Biochemist: Which surface of the target does this nanobody cover? The target is a PqqD family protein from an uncultured Eubacterium species.

Target sequence: MKQTDGYLLRKVAEDYVLVPYGKRTEEVSQLITLSETAAFIYQCAGVADSLDDLVQMVCREYAADAAVVREDVCNVLTVLKTQGVLS

Starting nanobody: QVKLEESGGGLVQAGGSLRLSCAASGRTSSINVVGWFRQTPGKERELVAAINWGNGNTHYADSVKGRFTISRDNAKSTVYLQMNSLKPEDTAVYYCAALSLRIEYSYWGPGTQVTVSS

Predicted structure:
């Protein structure tokens, strides 16, 4: 999986925001807001070797059940890809 | 909260077409993405197609690209999945889901069966 170039992840109050920069600012008119967990998944997706690897990274961080984590990860990845910030 | 209800499933011969509908009601302004997922017995649910509720951007699984089209009717708060060139391996229960990057907001329909015969 690959993060789309031209976004910075910033913490704003209780949430995170993907802020476009450079040429991306001319293409994007809305900021994308993420929960803390969704932001962590976004960051891990940039370096994970596979979906299974990503799920394991999330399980380690939150000490959570793999079946539940896998579902949440898949849902978050679906949204990120549909929004164009991940490929 | 959001309620989703699928319709349009059924039996169709290989090479045929079906159109699934997902009607959304309730607090639909909180939806980021609507996706179609499918599941066969004994397997994990898989993404088929998704659409950004606001701007209409789409995403497709590789297995359905060129055959399936996801679309939205703003006036009816309804998302459609047009399925063309159907194959027996497309046989599954199809679920509509409203998804968010705040993962506490995901809502699922009860599912609709699609059966493709050879």
């Amino acid at each position: 999986m690959k993060q789309t170039d031209g976004y910075l992840l910033r913490k704003v109050a209780e949430d995170y925001v993907l802020v476009p920069y450079g040429k991306r600012t001319e293409e994007v008119s809305q900021l994308i807001t993420l929960s803390e967990t969704a932001a962590f998944i976004y960051q891990c997706a940039g370096v994970a070797d596979s979906l299974d690897d990503l799920v394991q990274m999330v399980c380690r961080e939150y000490a959570a059940d793999a079946a539940v984590v896998r579902e949440d990860v898949c849902n978050v990845l679906t949204v990120l890809k549909t929004q164009g910030v991940l490929s | 909260q959001v309620k989703l209800e699928e319709s349009g499933g059924g039996l169709v011969q290989a090479g045929g077409s079906l159109r699934l509908s997902c009607a959304a009601s309730g607090r639909t302004s909180s939806i980021n993405v609507v996706g179609w997922f499918r599941q066969t017995p004994g397997k994990e649910r898989e993404l088929v197609a998704a659409i950004n509720w606001g701007n209409g951007n789409t995403h497709y699984a590789d297995s359905v690209k060129g055959r399936f089209t996801i679309s939205r009717d703003n006036a009816k708060s309804t998302v459609y999945l047009q399925m063309n060139s159907l194959k027996p391996e497309d046989t599954a229960v199809y679920y509509c889901a409203a998804l968010s990057l705040r993962i506490e907001y995901s809502y699922w329909g009860p599912g609709t069966q699609v059966t493709v015969s050879s």

Structural biologist: Mostly a helical face, running from R70 to Q83, along with the neighbouring stretch from L34 to T37. Numbering is sequential along each chain, with no antibody scheme. The nanobody's CDR3 lays L99, L101 and I103 against this surface, while its E44, R45 and R102 pair with the target's R70, E71 and D15. All structures and outcomes here come from prediction, so real binding may differ.

Biochemist: The first step changes I to V at position 51, in CDR2, and S to R at position 106, in CDR3. What happens?

Structural biologist: Predicted affinity is far lower. The binder's I51 and S106 only graze the target's T82 and N75, yet the variant has no reliable placement on the target. Such light contacts don't explain the drop.

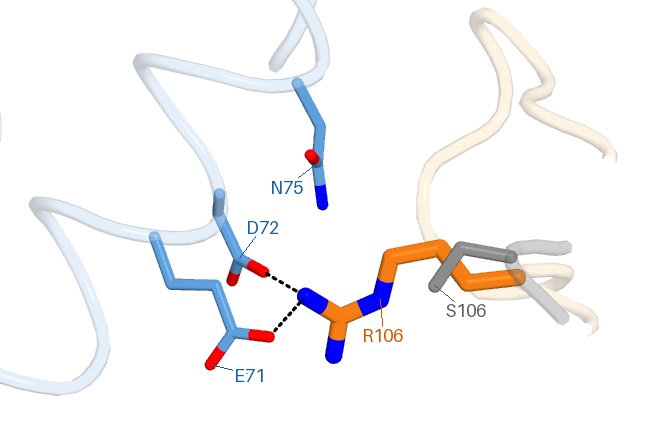
S to R at position 106 near the target's E71, D72 and N75, with the old side chain gray, the new one orange and target residues blue. The close-ups each come from a single predicted structure, whose polar contacts are dashed; a bond that most other predictions lack is treated as absent in the text.

Biochemist: What about L to W at position 99 and S to Y at position 100, both in CDR3?

Structural biologist: That ranks far worse, with no trustworthy binding arrangement. L99 rests against the target's N75, T78 and V79, and S100 brushes V79. Adjacent aromatic rings may be too bulky so close to the helix.

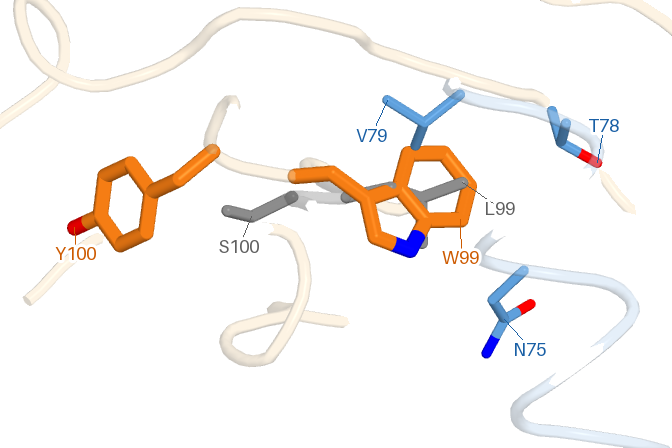
L to W at position 99 and S to Y at position 100, with the target's N75, T78 and V79.

Biochemist: And N to H at position 57, in CDR2, with L to Q at position 99?

Structural biologist: It is a far poorer predicted binder, and its position is uncertain. N57 hardly reaches the target's T82. Glutamine puts a polar amide where leucine covers T78 and V79, a plausible cost, though the substitutions can't be judged separately.

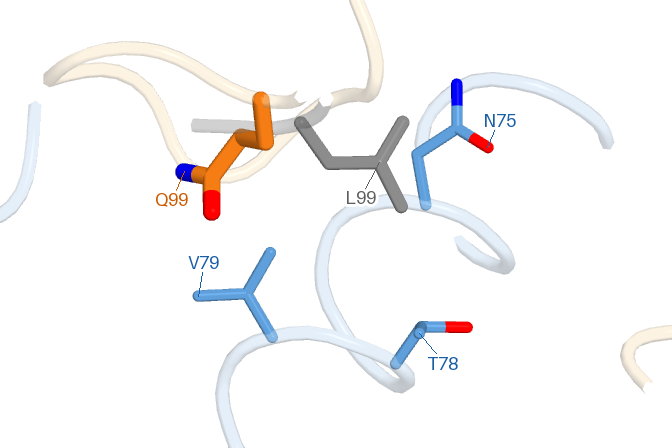
L to Q at position 99, overlaid on the earlier pose, with the target's N75, T78 and V79.

Biochemist: Next is L to G at position 101 with I to Y at position 103, both in CDR3.

Structural biologist: This ranks far lower and doesn't dock convincingly. L101 nestles among the target's L34, V76, V79 and L80, with its backbone hydrogen-bonded to S35, while I103 lies against T37, D72 and V76. Glycine removes a hydrophobic side chain and tyrosine adds bulk nearby, so either could be responsible.

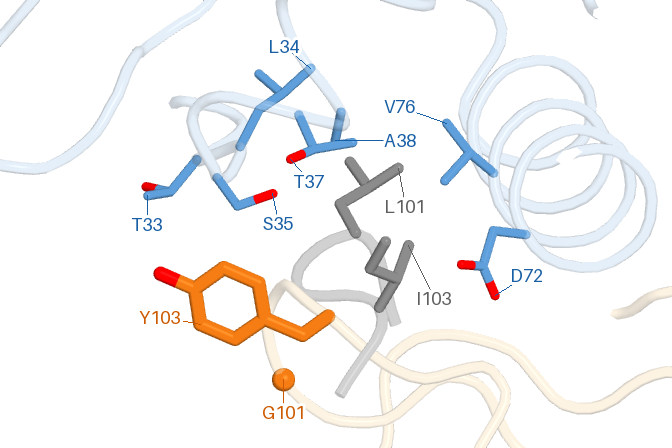
L to G at position 101 and I to Y at position 103, overlaid on the earlier pose, with the target's L34, S35, T37, D72 and V76.

Biochemist: How does S to E at position 100 do, together with L to H at position 101?

Structural biologist: Predicted affinity falls a long way, and no dependable complex emerges. Histidine probably suits the greasy hollow around L101 poorly, and glutamate brings a charge close to the target's V79.

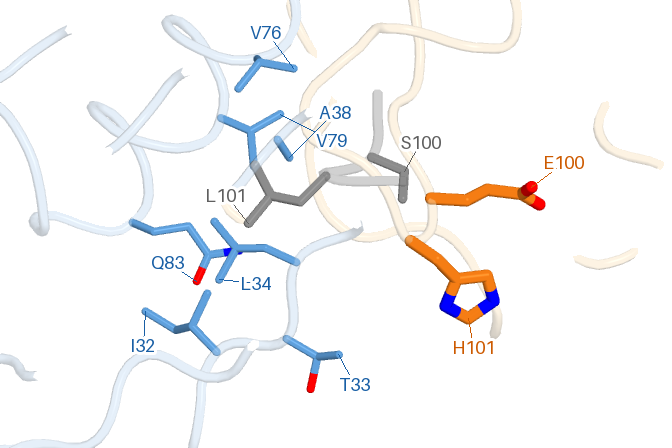
S to E at position 100 and L to H at position 101, overlaid on the earlier pose, with the target's L34, V76 and V79.

Biochemist: Take V to T at position 33, in CDR1, and I to F at position 103.

Structural biologist: The pair ranks much worse, leaving the docking unresolved. V33 touches the target's V79 and T82, and threonine swaps one of its methyl groups for a hydroxyl. That may weaken the nonpolar contact, or phenylalanine may crowd T37 and V76.

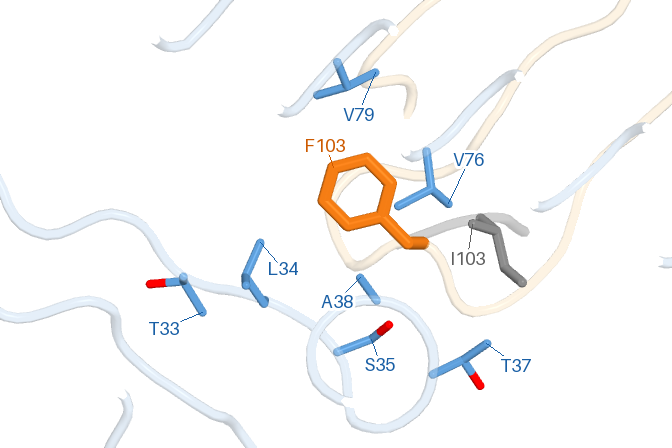
I to F at position 103, with the target's T37, A38 and V76.

Biochemist: What does V to L at position 33 do alone?

Structural biologist: It makes a much poorer predicted binder, with no reliable placement. Leucine keeps the hydrophobic character that faces the target's V79 and T82, so the contacts offer no clear explanation. The starting sequence remains the best design so far.

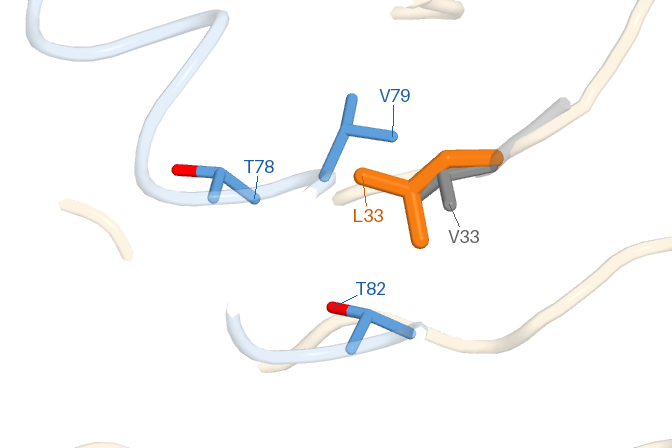
V to L at position 33, overlaid on the earlier pose, with the target's T78, V79 and T82.

Biochemist: Then N to D at position 52, in CDR2, and S to N at position 106?

Structural biologist: Predicted affinity is higher, and both substitutions carry forward. Before and after, position 52 only skims the target's T82 and Q83, and position 106 skims N75. The binder's L101 now also reaches A38, but the contacts say little about why the pair helps or which member matters.

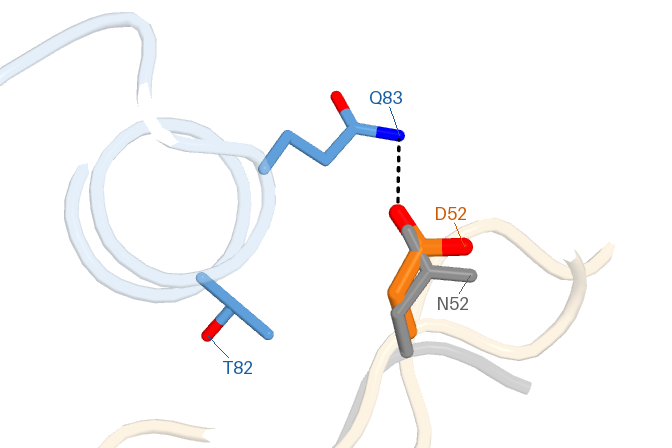
N to D at position 52, with the target's T82 and Q83.

Biochemist: On that background, what comes of V to L at position 33?

Structural biologist: Here it ranks higher and becomes the best design so far. Leucine still meets the target's V79 and T82, but the surroundings shift. The binder's D52 and N55 form hydrogen bonds to Q30 and S29, and its F37 meets T78. Contacts of the binder's A50 with T82, H59 with K81 and L101 with A38 disappear. The longer side chain may reseat CDR2 favorably. Evidently this substitution's effect depends on what sits at position 52, 106 or both.

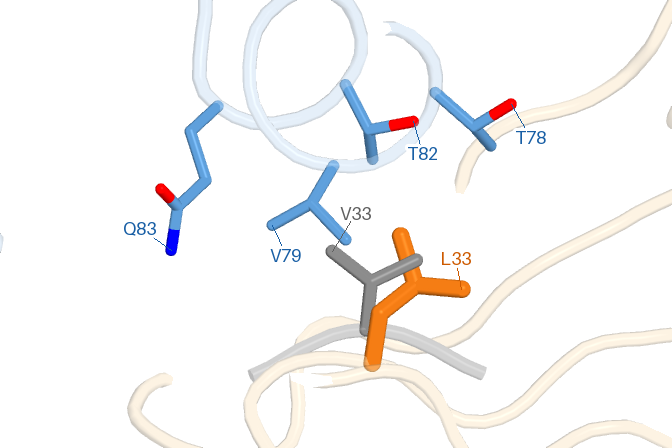
V to L at position 33, with the target's T78, V79, T82 and Q83.

Biochemist: The next step has L to I at position 99 and L to F at position 101.

Structural biologist: It ranks far lower, without a credible docked structure. Both stay hydrophobic, which suggests that shape matters too. Isoleucine branches nearer the backbone, and phenylalanine may overfill the space among the target's L34, V76, V79 and L80.

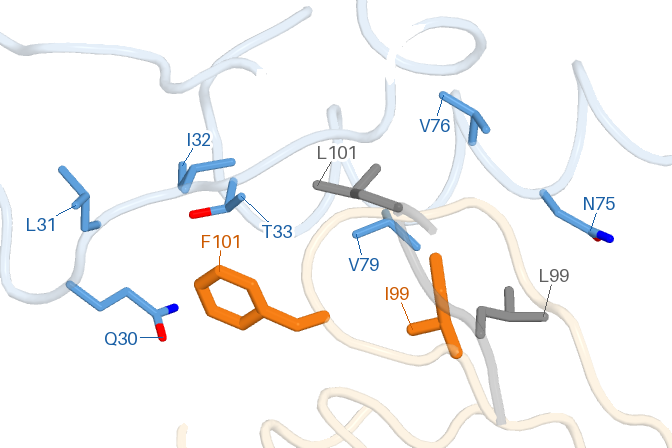
L to I at position 99 and L to F at position 101, overlaid on the earlier pose, with the target's N75, V76 and V79.

Biochemist: And I to K at position 103?

Structural biologist: Predicted affinity is lower. Lysine forms a salt bridge with the target's D72 but gives up isoleucine's contacts with T37 and V76. The binder's D52 also loses its bond to Q30. The charge pair, and new contacts from L101 and R102, apparently don't repay the losses.

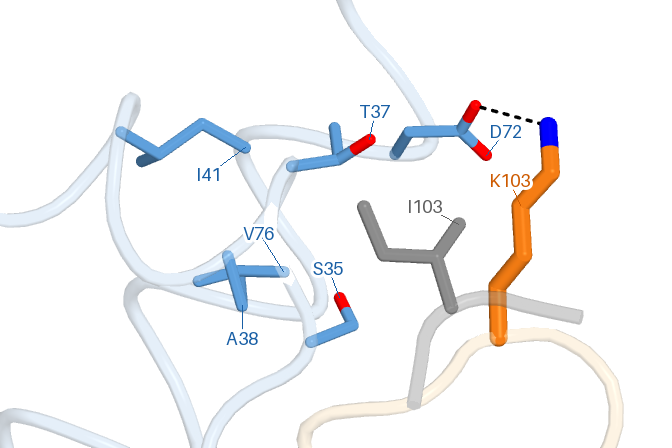
I to K at position 103, with the target's T37, D72 and V76.

Biochemist: What about Y to R at position 105 and N to G at position 106, in CDR3?

Structural biologist: That is a better predicted binder, and both substitutions are kept. Y105 has no stable contact, whereas arginine forms a salt bridge with the target's D72 and hydrogen-bonds through its backbone to N75. Position 106, by now resting on N75 as asparagine, only brushes it as glycine.

The loop also rearranges. I103 leaves T37, D72 and V76, and the binder's E104 takes over, hydrogen-bonding to S35 and the backbone of A38. So D72 gains a partner while T37 and V76 stay covered, unlike with lysine at 103. Glycine's flexibility may permit this, but neither substitution can take sole credit.

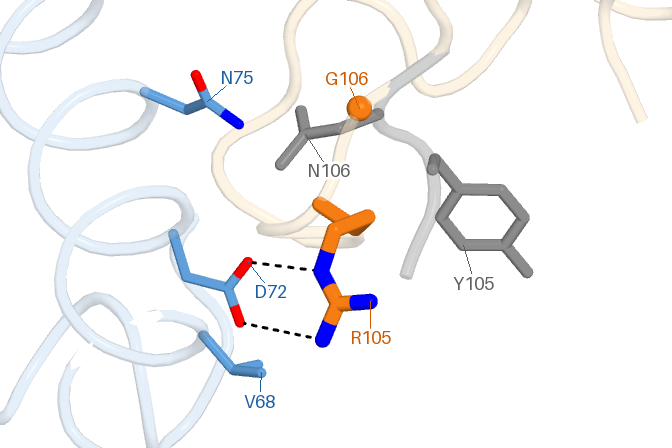
Y to R at position 105 and N to G at position 106, with the old binder overlaid on the new pose beside the target's V68, D72 and N75.

Biochemist: How does L to G at position 33 fare?

Structural biologist: It ranks far worse. Leucine's contacts with the target's V79 and T82 vanish, and glycine makes no lasting ones. The binder's D52 and N57 gain hydrogen bonds to Q83 and T82, but these seem a poor replacement for nonpolar packing.

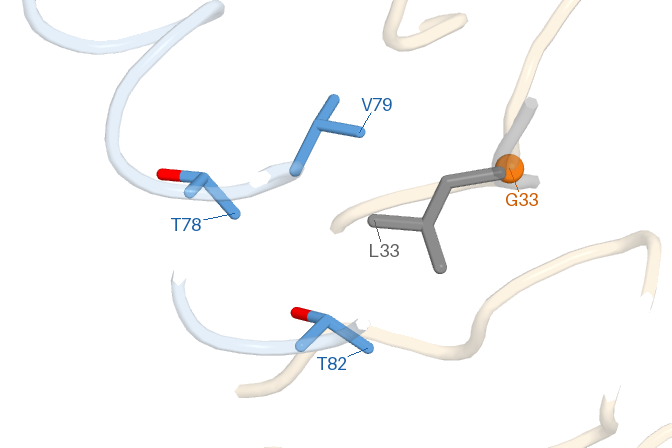
L to G at position 33, with the target's T78, V79 and T82.

Biochemist: And next door in CDR1, N to R at position 32?

Structural biologist: Predicted affinity is much lower. N32 sits against the target's V79, while arginine hydrogen-bonds to Q30 instead. Uncovering part of V79 may cost more than a bond to a loop returns.

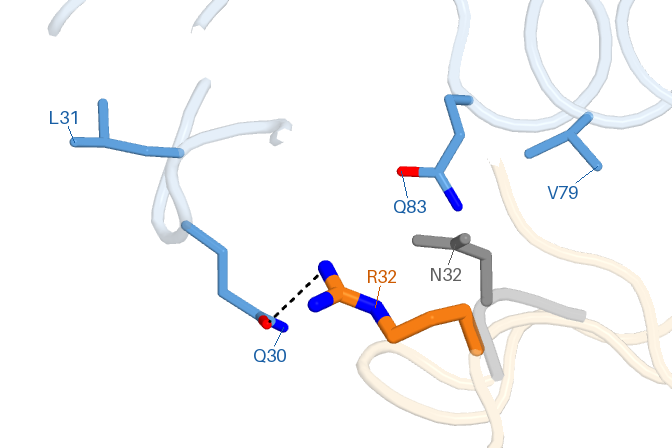
N to R at position 32, with the target's Q30, V79 and Q83.

Biochemist: What happens with H to R at position 59, in CDR2, and R to F at position 105?

Structural biologist: The variant is a far poorer predicted binder, with no clear placement. H59 leans on the target's T82 and hydrogen-bonds to its backbone, a fit that arginine may not reproduce. Phenylalanine cannot keep the salt bridge to D72. Either could matter.

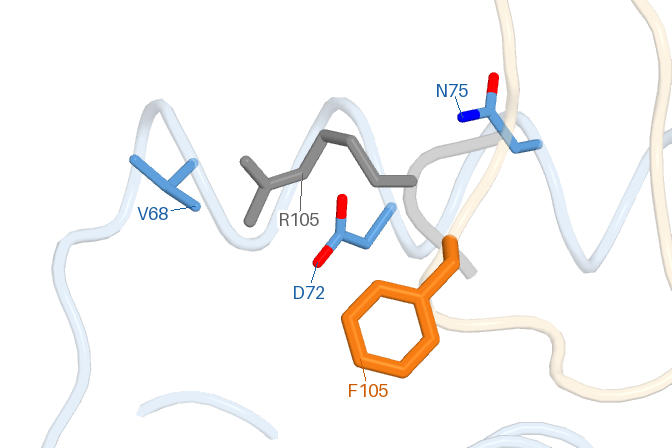
R to F at position 105, overlaid on the earlier pose, with the target's V68, D72 and N75.

Biochemist: And L to I at position 33 with L to G at position 101?

Structural biologist: This ranks much lower. Isoleucine keeps the target's V79 and T82 and adds Q83. Glycine retains a backbone link to S35 but loses all the packing against L34, V76, V79 and L80, and the binder's N32 and L99 also come off V79. The emptied hollow is the likelier cause, though it isn't isolated.

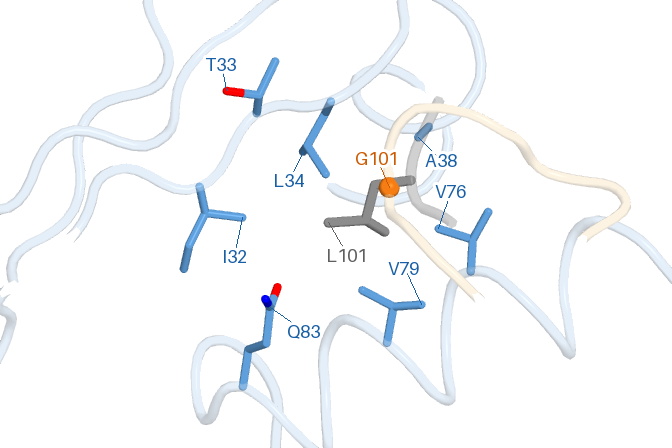
L to G at position 101, with the target's L34, V76 and V79.

Biochemist: Which design comes out best overall?

Structural biologist: The one combining V to L at position 33, N to D at position 52, Y to R at position 105 and S to G at position 106. Its predicted affinity is far higher than the starting nanobody's, and its interface is confidently modelled.

Final nanobody: QVKLEESGGGLVQAGGSLRLSCAASGRTSSINLVGWFRQTPGKERELVAAIDWGNGNTHYADSVKGRFTISRDNAKSTVYLQMNSLKPEDTAVYYCAALSLRIERGYWGPGTQVTVSS

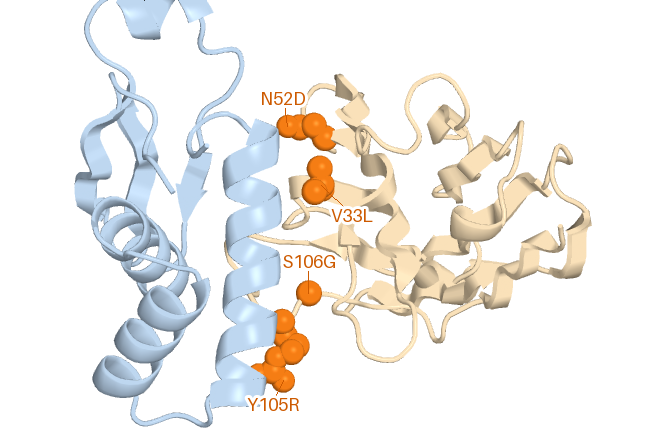
The final complex, with the target pale blue, the binder pale orange and side chains that differ from the start as orange spheres.

Biochemist: So what does this target want from a binder?

Structural biologist: The predictions favor aliphatic side chains over the helical face around the target's V79. Binder L101 fills the hollow and bonds through its backbone to S35, L99 covers N75, T78 and V79, and L33, in the improved background, covers V79 and T82. Every variant replacing L99 or L101 ranks far lower, though each carries another substitution.

Around that core they favor matched polar groups. Binder E44, R45, R102 and R105 pair with the target's R70, E71, D15 and D72. Binder D52, N55, H59 and E104 hydrogen-bond to Q30, S29, T82 and S35, and glycine at 106 accompanies the preferred loop arrangement.

They disfavor glycine at 33, arginine at 32 and lysine at 103, and probably aromatic, polar or missing side chains at 99 and 101. On this surface, a new hydrogen bond or salt bridge seems not to pay when it costs existing packing.